Engineer: The target is a bacterial peptidase M48 domain-containing protein, and the binder is a 70-residue minibinder. How does the starting design sit?

Target: MKFDHVFEYVEIESEYLKNILNDTLERISRYIDLEKLNLGPIKEMPTFSGEVAEVTENGWIVINSKQLQELEHHVAMAIIAHEIAHSYLEHYLDMMSDDGGLQNEKEADDQARKWGFDVDYFREVLGPPHSTEKLNNP

Starting design: SERERRFEFLFFRRQLGRRLRRNGLTLEDFERVIALVEAGREEEIRAYLARRNVRDPRVYVLFRRMLALQ

Predicted structure:
């Protein structure tokens, strides 16, 4: 993987996920020095309940590569950029808020938009935001 | 798992160091805070940071998370 140094630790086997991460980070690099991202550890999970991706309260970026690869390339990039935004913005450090994390979701969407990702279409595919710790995909 | 807790601890340690530096604290301050984390001395960490006027709530979350991972 071309940019694995931006993550605290990398536990990824999927070549698809490595390729989509490379593409996503290359786009982000147009806007920020990647050395300044300071992202948490990343791993893939073969299955988890209803979620394509999340950033956990312990700082892990968790991606279901099998679900992700079922999506169009630009949608998958936008989902990954949204999770990278959570890690970059350090949302894993926020205490539970009265709004259930909706402000953090808005901030992550806004950051991904600033990096040039198609968040509006991503929301058509996955639906409205929920908490910062999961994407609820019923 | 114990392996994942180690990565989480090291990640939080790195982020704590970055934030303490942003708050004007020195490497010596960071090493002292880490020593107190390793000793499980939460109230001493709070007092140490309070004396140095560190009010960044994310610093407080970070050291508490590190204490919980030990």
């Amino acid at each position: 993987m071309k940019f694995d140094h931006v993550f605290e630790y990398v536990e990824i086997e999927s070549e698809y996920l490595k390729n989509i991460l490379n593409d996503t980070l290359e786009r982000i690099s147009r806007y920020i020095d990647l050395e300044k991202l300071n992202l948490g550890p990343i791993k893939e999970m073969p299955t988890f309940s209803g979620e394509v991706a999340e950033v956990t309260e312990n700082g892990w970026i968790v991606i279901n590569s099998k679900q992700l690869q079922e999506l169009e390339h630009h949608v998958a990039m936008a989902i990954i950029a949204h999770e990278i935004a959570h890690s970059y913005l350090e949302h894993y450090l926020d205490m539970m808020s009265d709004d259930g994390g909706l402000q953090n979701e808005k901030e992550a969407d806004d950051q991904a938009r600033k990096w040039g990702f198609d968040v509006d279409y991503f929301r058509e595919v996955l639906g409205p935001p929920h908490s910062t710790e999961k994407l609820n995909n019923p | 798992s114990e392996r994942e807790r180690r990565f989480e601890f090291l990640f939080f340690r790195r982020q704590l160091g970055r934030r303490l530096r942003r708050n004007g604290l020195t490497l010596e301050d960071f090493e002292r805070v880490i020593a107190l984390v390793e000793a499980g001395r939460e109230e001493e960490i709070r007092a140490y940071l309070a004396r140095r006027n560190v009010r960044d709530p994310r610093v407080y979350v970070l050291f508490r998370r590190m204490l919980a991972l030990q």

Analyst: Nothing here is measured in a lab: the structures, and the verdict on each swap, come from a model's predictions. Binder helix 1 lays F7 against target Y9 and W60, F11 against target E8, L39 through P41 and Y92, and F12 against target N58 and Y92. On helix 4, binder R58, V61 and L62 gather around target L93, with salt bridges from R58 to target E90 and D94.

Engineer: Taking that as the template, what do E4Y, E8D, R58V and R65W do?

Analyst: Predicted affinity decreases sharply, and the mutant has no reliable pose. Valine cannot form binder R58's salt bridges, and tyrosine lacks the charge that pairs binder E4 with target K43. Those losses may matter, but four swaps share the result.

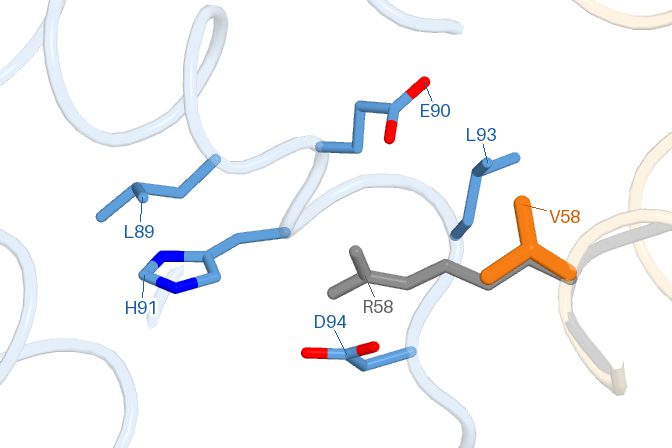
R58V laid onto the template's pose near target E90, L93 and D94, with the old side chain gray, the new one orange and target residues blue. Dashes in these pictures mark polar contacts in a single prediction; the description keeps to bonds found in a majority of the models.

Engineer: How about E4L, E8F, F12N and L62A?

Analyst: That set is computed to be very unfavorable, with no dependable placement. Phenylalanine cannot reproduce a side-chain hydrogen bond like that from binder E8 to target W60. F12N and L62A also remove nonpolar bulk that rests on target Y92 and L93.

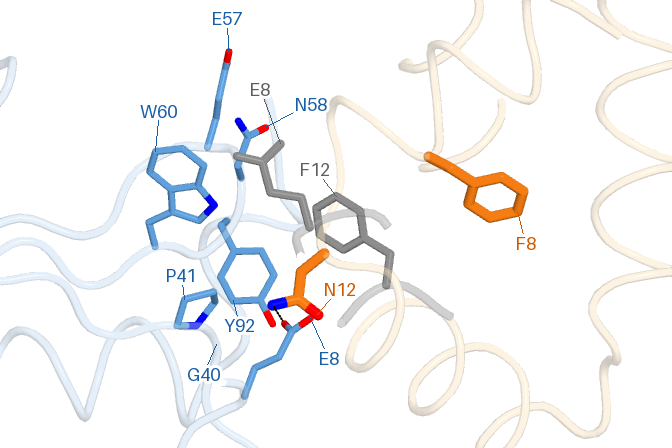
F12N and E8F near target N58, W60 and Y92.

Engineer: And L62A paired with R3Y?

Analyst: Predicted binding is greatly reduced. Binder position 3 trades a salt bridge with target E11 for packing on target Y9, while A62 hardly reaches target L93. Binder F12 picks up L93, but F7 leaves target W60. The new packing apparently cannot make up for the losses.

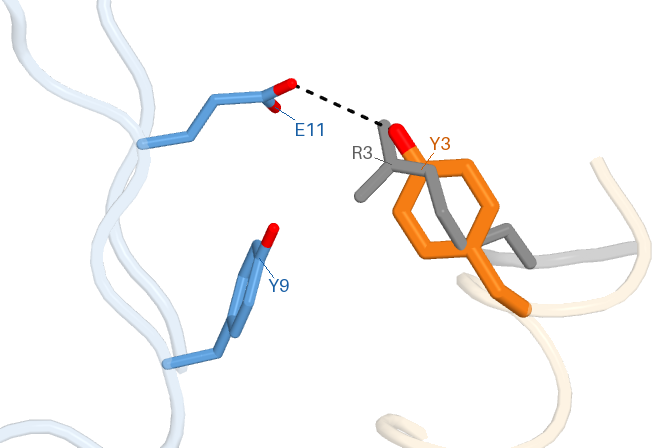
R3Y beside target Y9 and E11.

Engineer: What happens with Q15S, E42Y, I45V and V61T?

Analyst: They are predicted to be deleterious. The shorter S15 hydrogen-bonds to target N38 instead of E90, and binder F11 and R14 also engage N38. Binder T61 still meets target L93, while positions 42 and 45, on helix 3, make no lasting target contact. Losing the E90 bond is one possible cause.

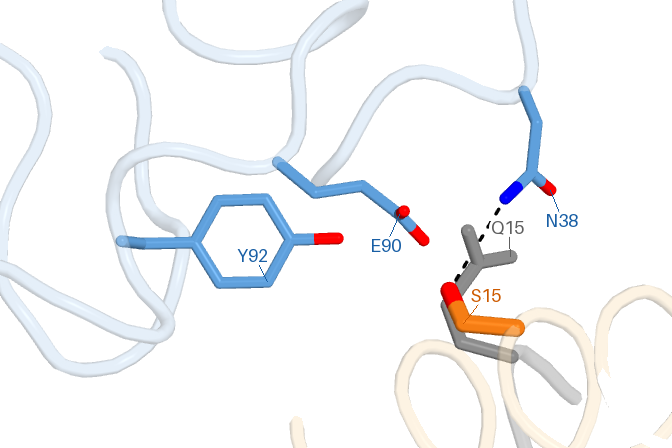
Q15S with target N38, E90 and Y92.

Engineer: What about E4S, R14Y, L62I and R65N?

Analyst: Predicted affinity decreases steeply, and the model cannot place the binder with confidence. The swaps remove the charges that pair binder E4 with target K43 and binder R14 with target E8. Asparagine may also be too short to match binder R65's hydrogen bonds to the backbone of target E57 and Y92.

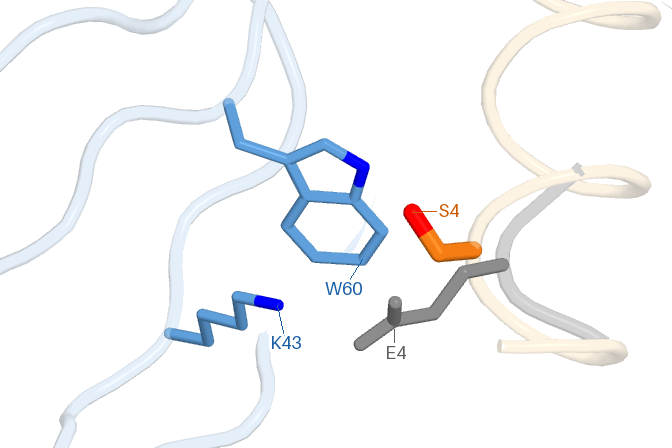
E4S laid onto the template's pose near target K43 and W60.

Engineer: Suppose the swaps are E4K and E8F.

Analyst: The pair is computed to be strongly unfavorable, leaving the pose uncertain. Binder E4 sits near the like-charged target E11, so lysine might seem attractive, but it would face the positive target K43. Both swaps also alter residues resting on target W60, and their effects cannot be separated.

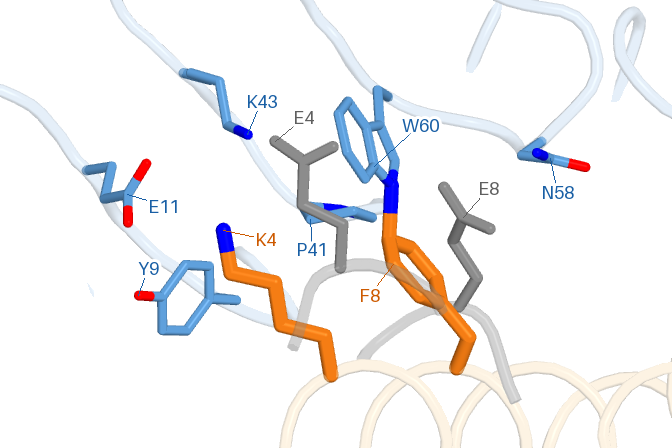
E8F and E4K near target E11, K43, N58 and W60.

Engineer: And E4K with F7L, E8M and V61L?

Analyst: Predicted binding is much reduced, again without a trustworthy pose. Binder positions 4, 7 and 8 all touch target W60 in the template. Changing them together, while giving up both acidic groups, may unsettle that patch.

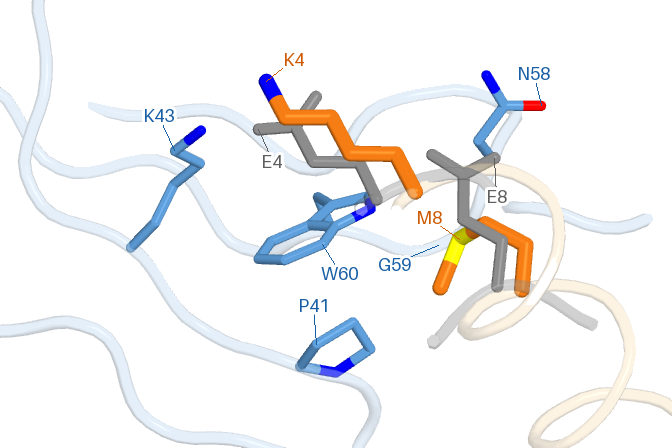
E8M and E4K near target K43, N58 and W60.

Engineer: How do E4R, L10Y, R19K and R65Y fare?

Analyst: They are predicted to be highly deleterious, and no convincing pose emerges. Lysine keeps the charge that pairs binder R19 with target E90, but R4 would put a positive group by target K43. Every mutant so far that replaces binder E4 loses its pose, though none changes E4 alone.

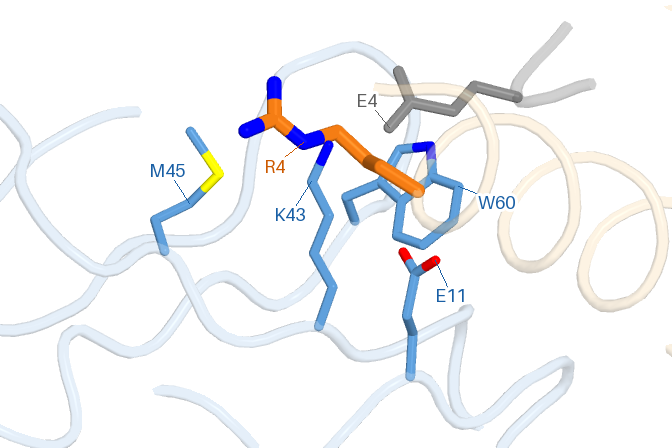
E4R laid onto the template's pose near target E11, K43 and W60.

Engineer: What do E8T, R14K, V61T and R65K give?

Analyst: Predicted affinity increases, and this mutant becomes the template. Binder T8 keeps the hydrogen bond to target W60 and the packing on N58, while K14 keeps the salt bridge to target E8. Binder K65 retains the target E57 backbone bond, drops the Y92 one and joins T61 against L93.

Binder T8 and F7 no longer pack on target W60, so the contacts explain the gain only partly. Lysine's carbon chain covering L93 may help, but no swap is isolated.

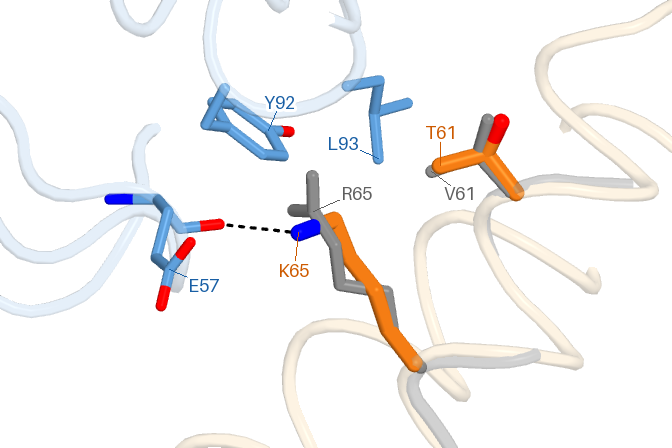
R65K and V61T with target E57, Y92 and L93.

Engineer: On that template, what about F7W, F11M, R22V and K65L?

Analyst: The combination is computed to be very unfavorable, and its placement is unreliable. Flexible methionine may fit poorly where binder F11's flat ring spans target G40, P41 and Y92. Leucine cannot offer binder K65's hydrogen bond, and tryptophan may crowd position 7. Binder R22 only grazes target E90 in the template.

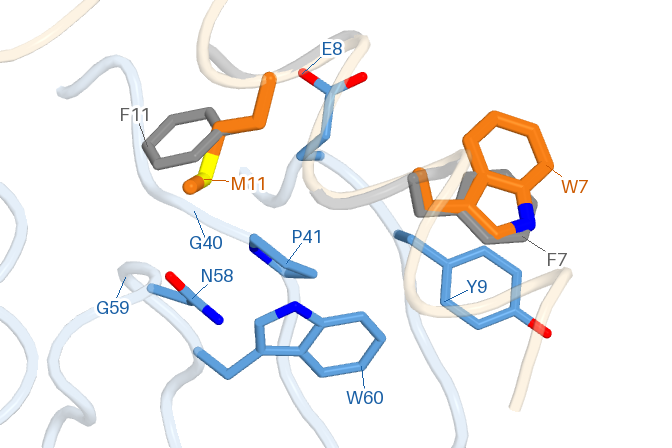
F11M and F7W laid onto the template's pose near target Y9, G40, P41 and W60.

Engineer: And L10R, Q15Y, R18H and L62F?

Analyst: Predicted binding is heavily reduced, despite new contacts. Binder R10 gains a salt bridge and backbone hydrogen bond with target E8, and F62 reaches target Y92 as well as L93. However, binder Y15 gives up the target E90 bond to lean on N38, and H18 loses hold of N38. Those polar links may matter more than the additions.

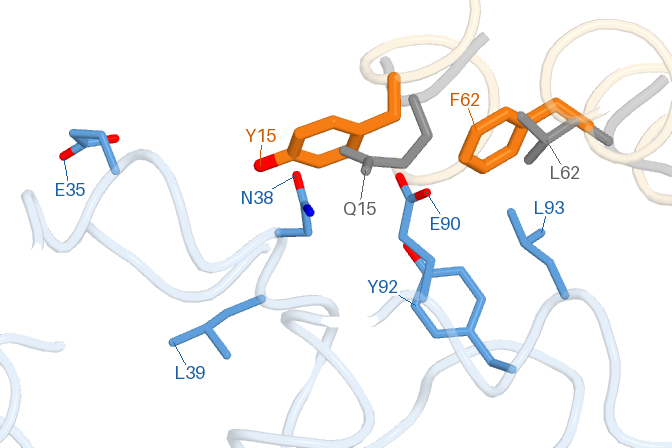
Q15Y and L62F with target N38, E90, Y92 and L93.

Engineer: What comes of L10I and F12I?

Analyst: Predicted affinity decreases. Binder position 10 just brushes target E8 either way, whereas I12 scarcely reaches target N58 and Y92, where phenylalanine packs. The missing ring is the likelier cause, since branched isoleucine offers less reach.

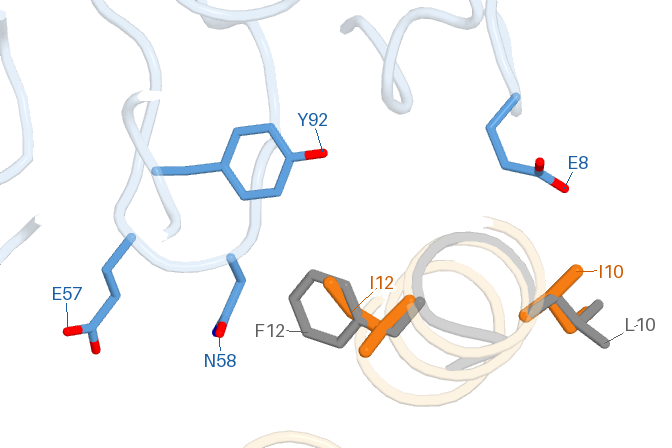
F12I and L10I with target E8, N58 and Y92.

Engineer: How about R3N, F11T, R18H and K65R?

Analyst: This mutant is predicted to be strongly deleterious. Binder T11 retains only target P41 from phenylalanine's broad footprint, and N3 keeps a hydrogen bond to target Y9 but loses the E11 salt bridge. Binder H18 hardly meets target N38, and Q15 shifts from E90 to N38's backbone. Binder R65 regains the target Y92 bond and F7 returns to W60, apparently too little to compensate.

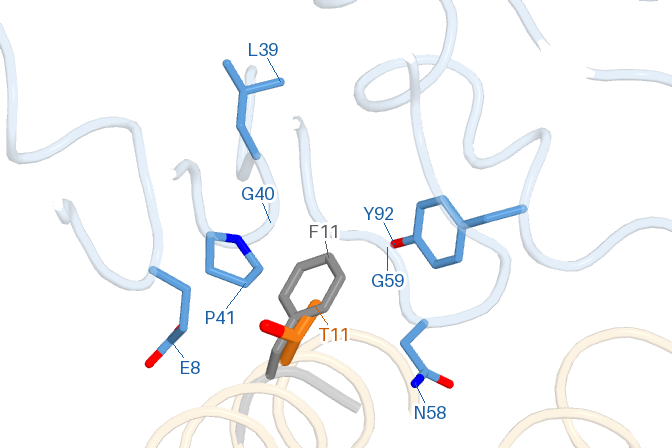
F11T with target E8, L39, G40, P41 and Y92.

Engineer: What about F7I and N23H?

Analyst: Predicted binding is improved, so both swaps pass into the template. Binder F7 packs only on target Y9, while I7 meets Y9, P41 and W60. A compact, branched side chain seems to fit among those rings better. Binder position 23 has no persistent target contact before or after, which points to F7I without proving it.

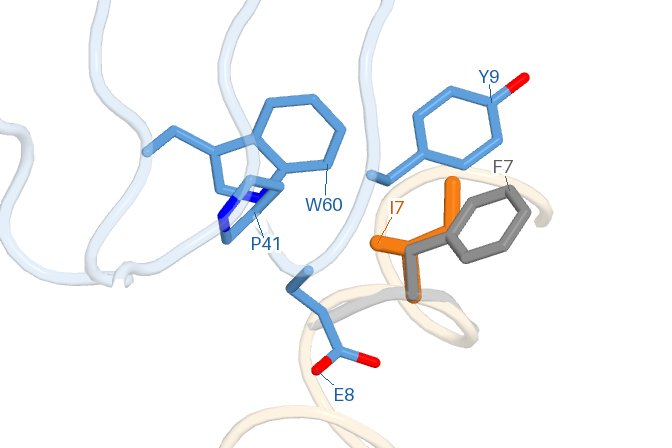
F7I among target Y9, P41 and W60.

Engineer: And R18A with R58N?

Analyst: That is computed to be unfavorable. Binder A18 leaves target N38, although K14 now packs there. Binder N58 still touches target L93 but loses the L89 backbone bond and the salt bridges to E90 and D94. A short, neutral side chain probably serves that acidic patch poorly.

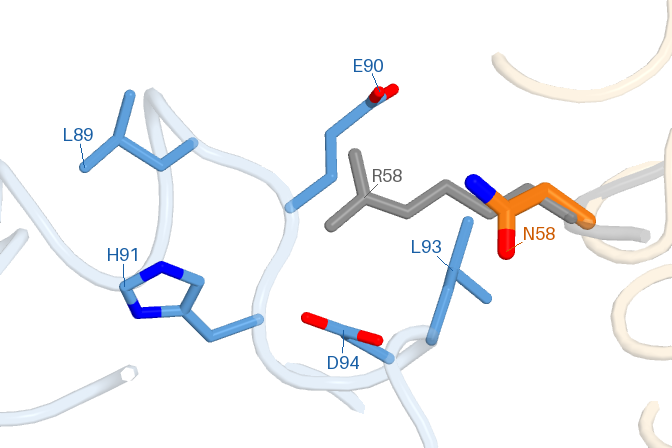
R58N with target L89, E90, L93 and D94.

Engineer: What do R3I, I7H, F12Y and L62W do?

Analyst: Predicted affinity decreases substantially. Binder I3 and H7 keep only packing on target Y9, giving up the E11 salt bridge and the contacts with P41 and W60. Binder Y12 adds hydrogen bonds to the target E57 and N58 backbone, and W62 reaches target E90. Meanwhile, binder Q15 and R58 lose their hydrogen bonds to target E90 and L89, perhaps displaced by the larger ring.

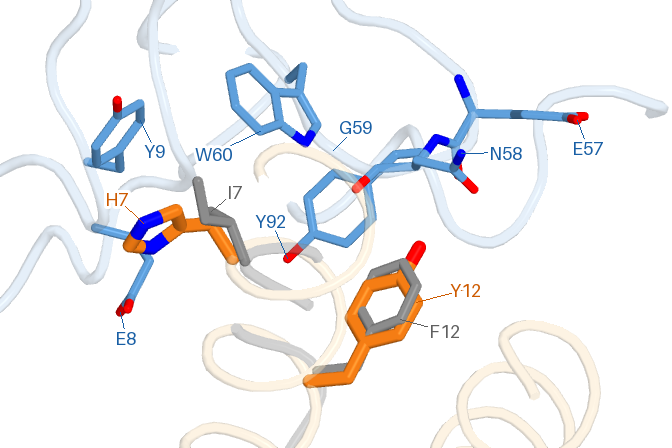
F12Y and I7H with target Y9, E57, N58, W60 and Y92.

Engineer: Which design comes out best overall?

Analyst: The one carrying F7I, E8T, R14K, N23H, V61T and R65K. Its predicted binding is greatly improved over the start, and its interface is modelled with confidence.

Final design: SERERRITFLFFRKQLGRRLRRHGLTLEDFERVIALVEAGREEEIRAYLARRNVRDPRVYTLFRKMLALQ

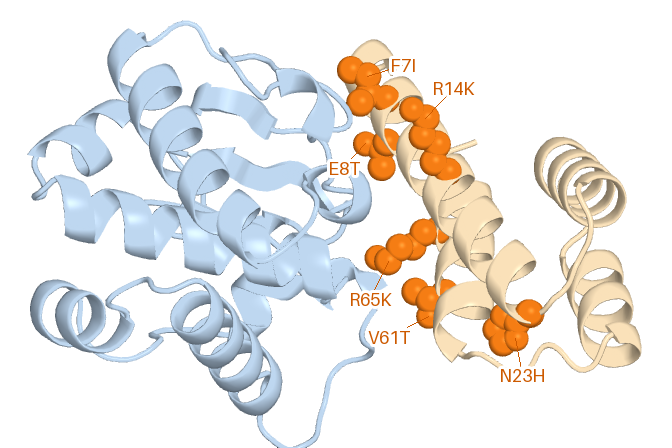
The final complex, with the target pale blue, the binder pale orange and side chains that differ from the start as orange spheres.

Engineer: So what does this target want from a binder?

Analyst: On binder helix 1, the predictions favor isoleucine at 7 among target Y9, P41 and W60, and phenylalanines at 11 and 12 around target Y92. Threonine at 8 supplies a hydrogen bond to target W60. They also favor complementary charges: binder R3 with target E11, binder E4 with target K43, and binder K14 with target E8. Binder Q15 and R19 hold target E90, and R18 reaches target N38.

On helix 4, they favor arginine at 58 for target E90 and D94, with binder T61, L62 and K65 around target L93.

They disfavor replacing binder E4, removing the rings at 11 or 12, shortening the arginines at 3, 18 or 58, and shrinking or enlarging L62. These preferences are inferred from combined swaps, and extra contacts alone do not ensure better predicted binding.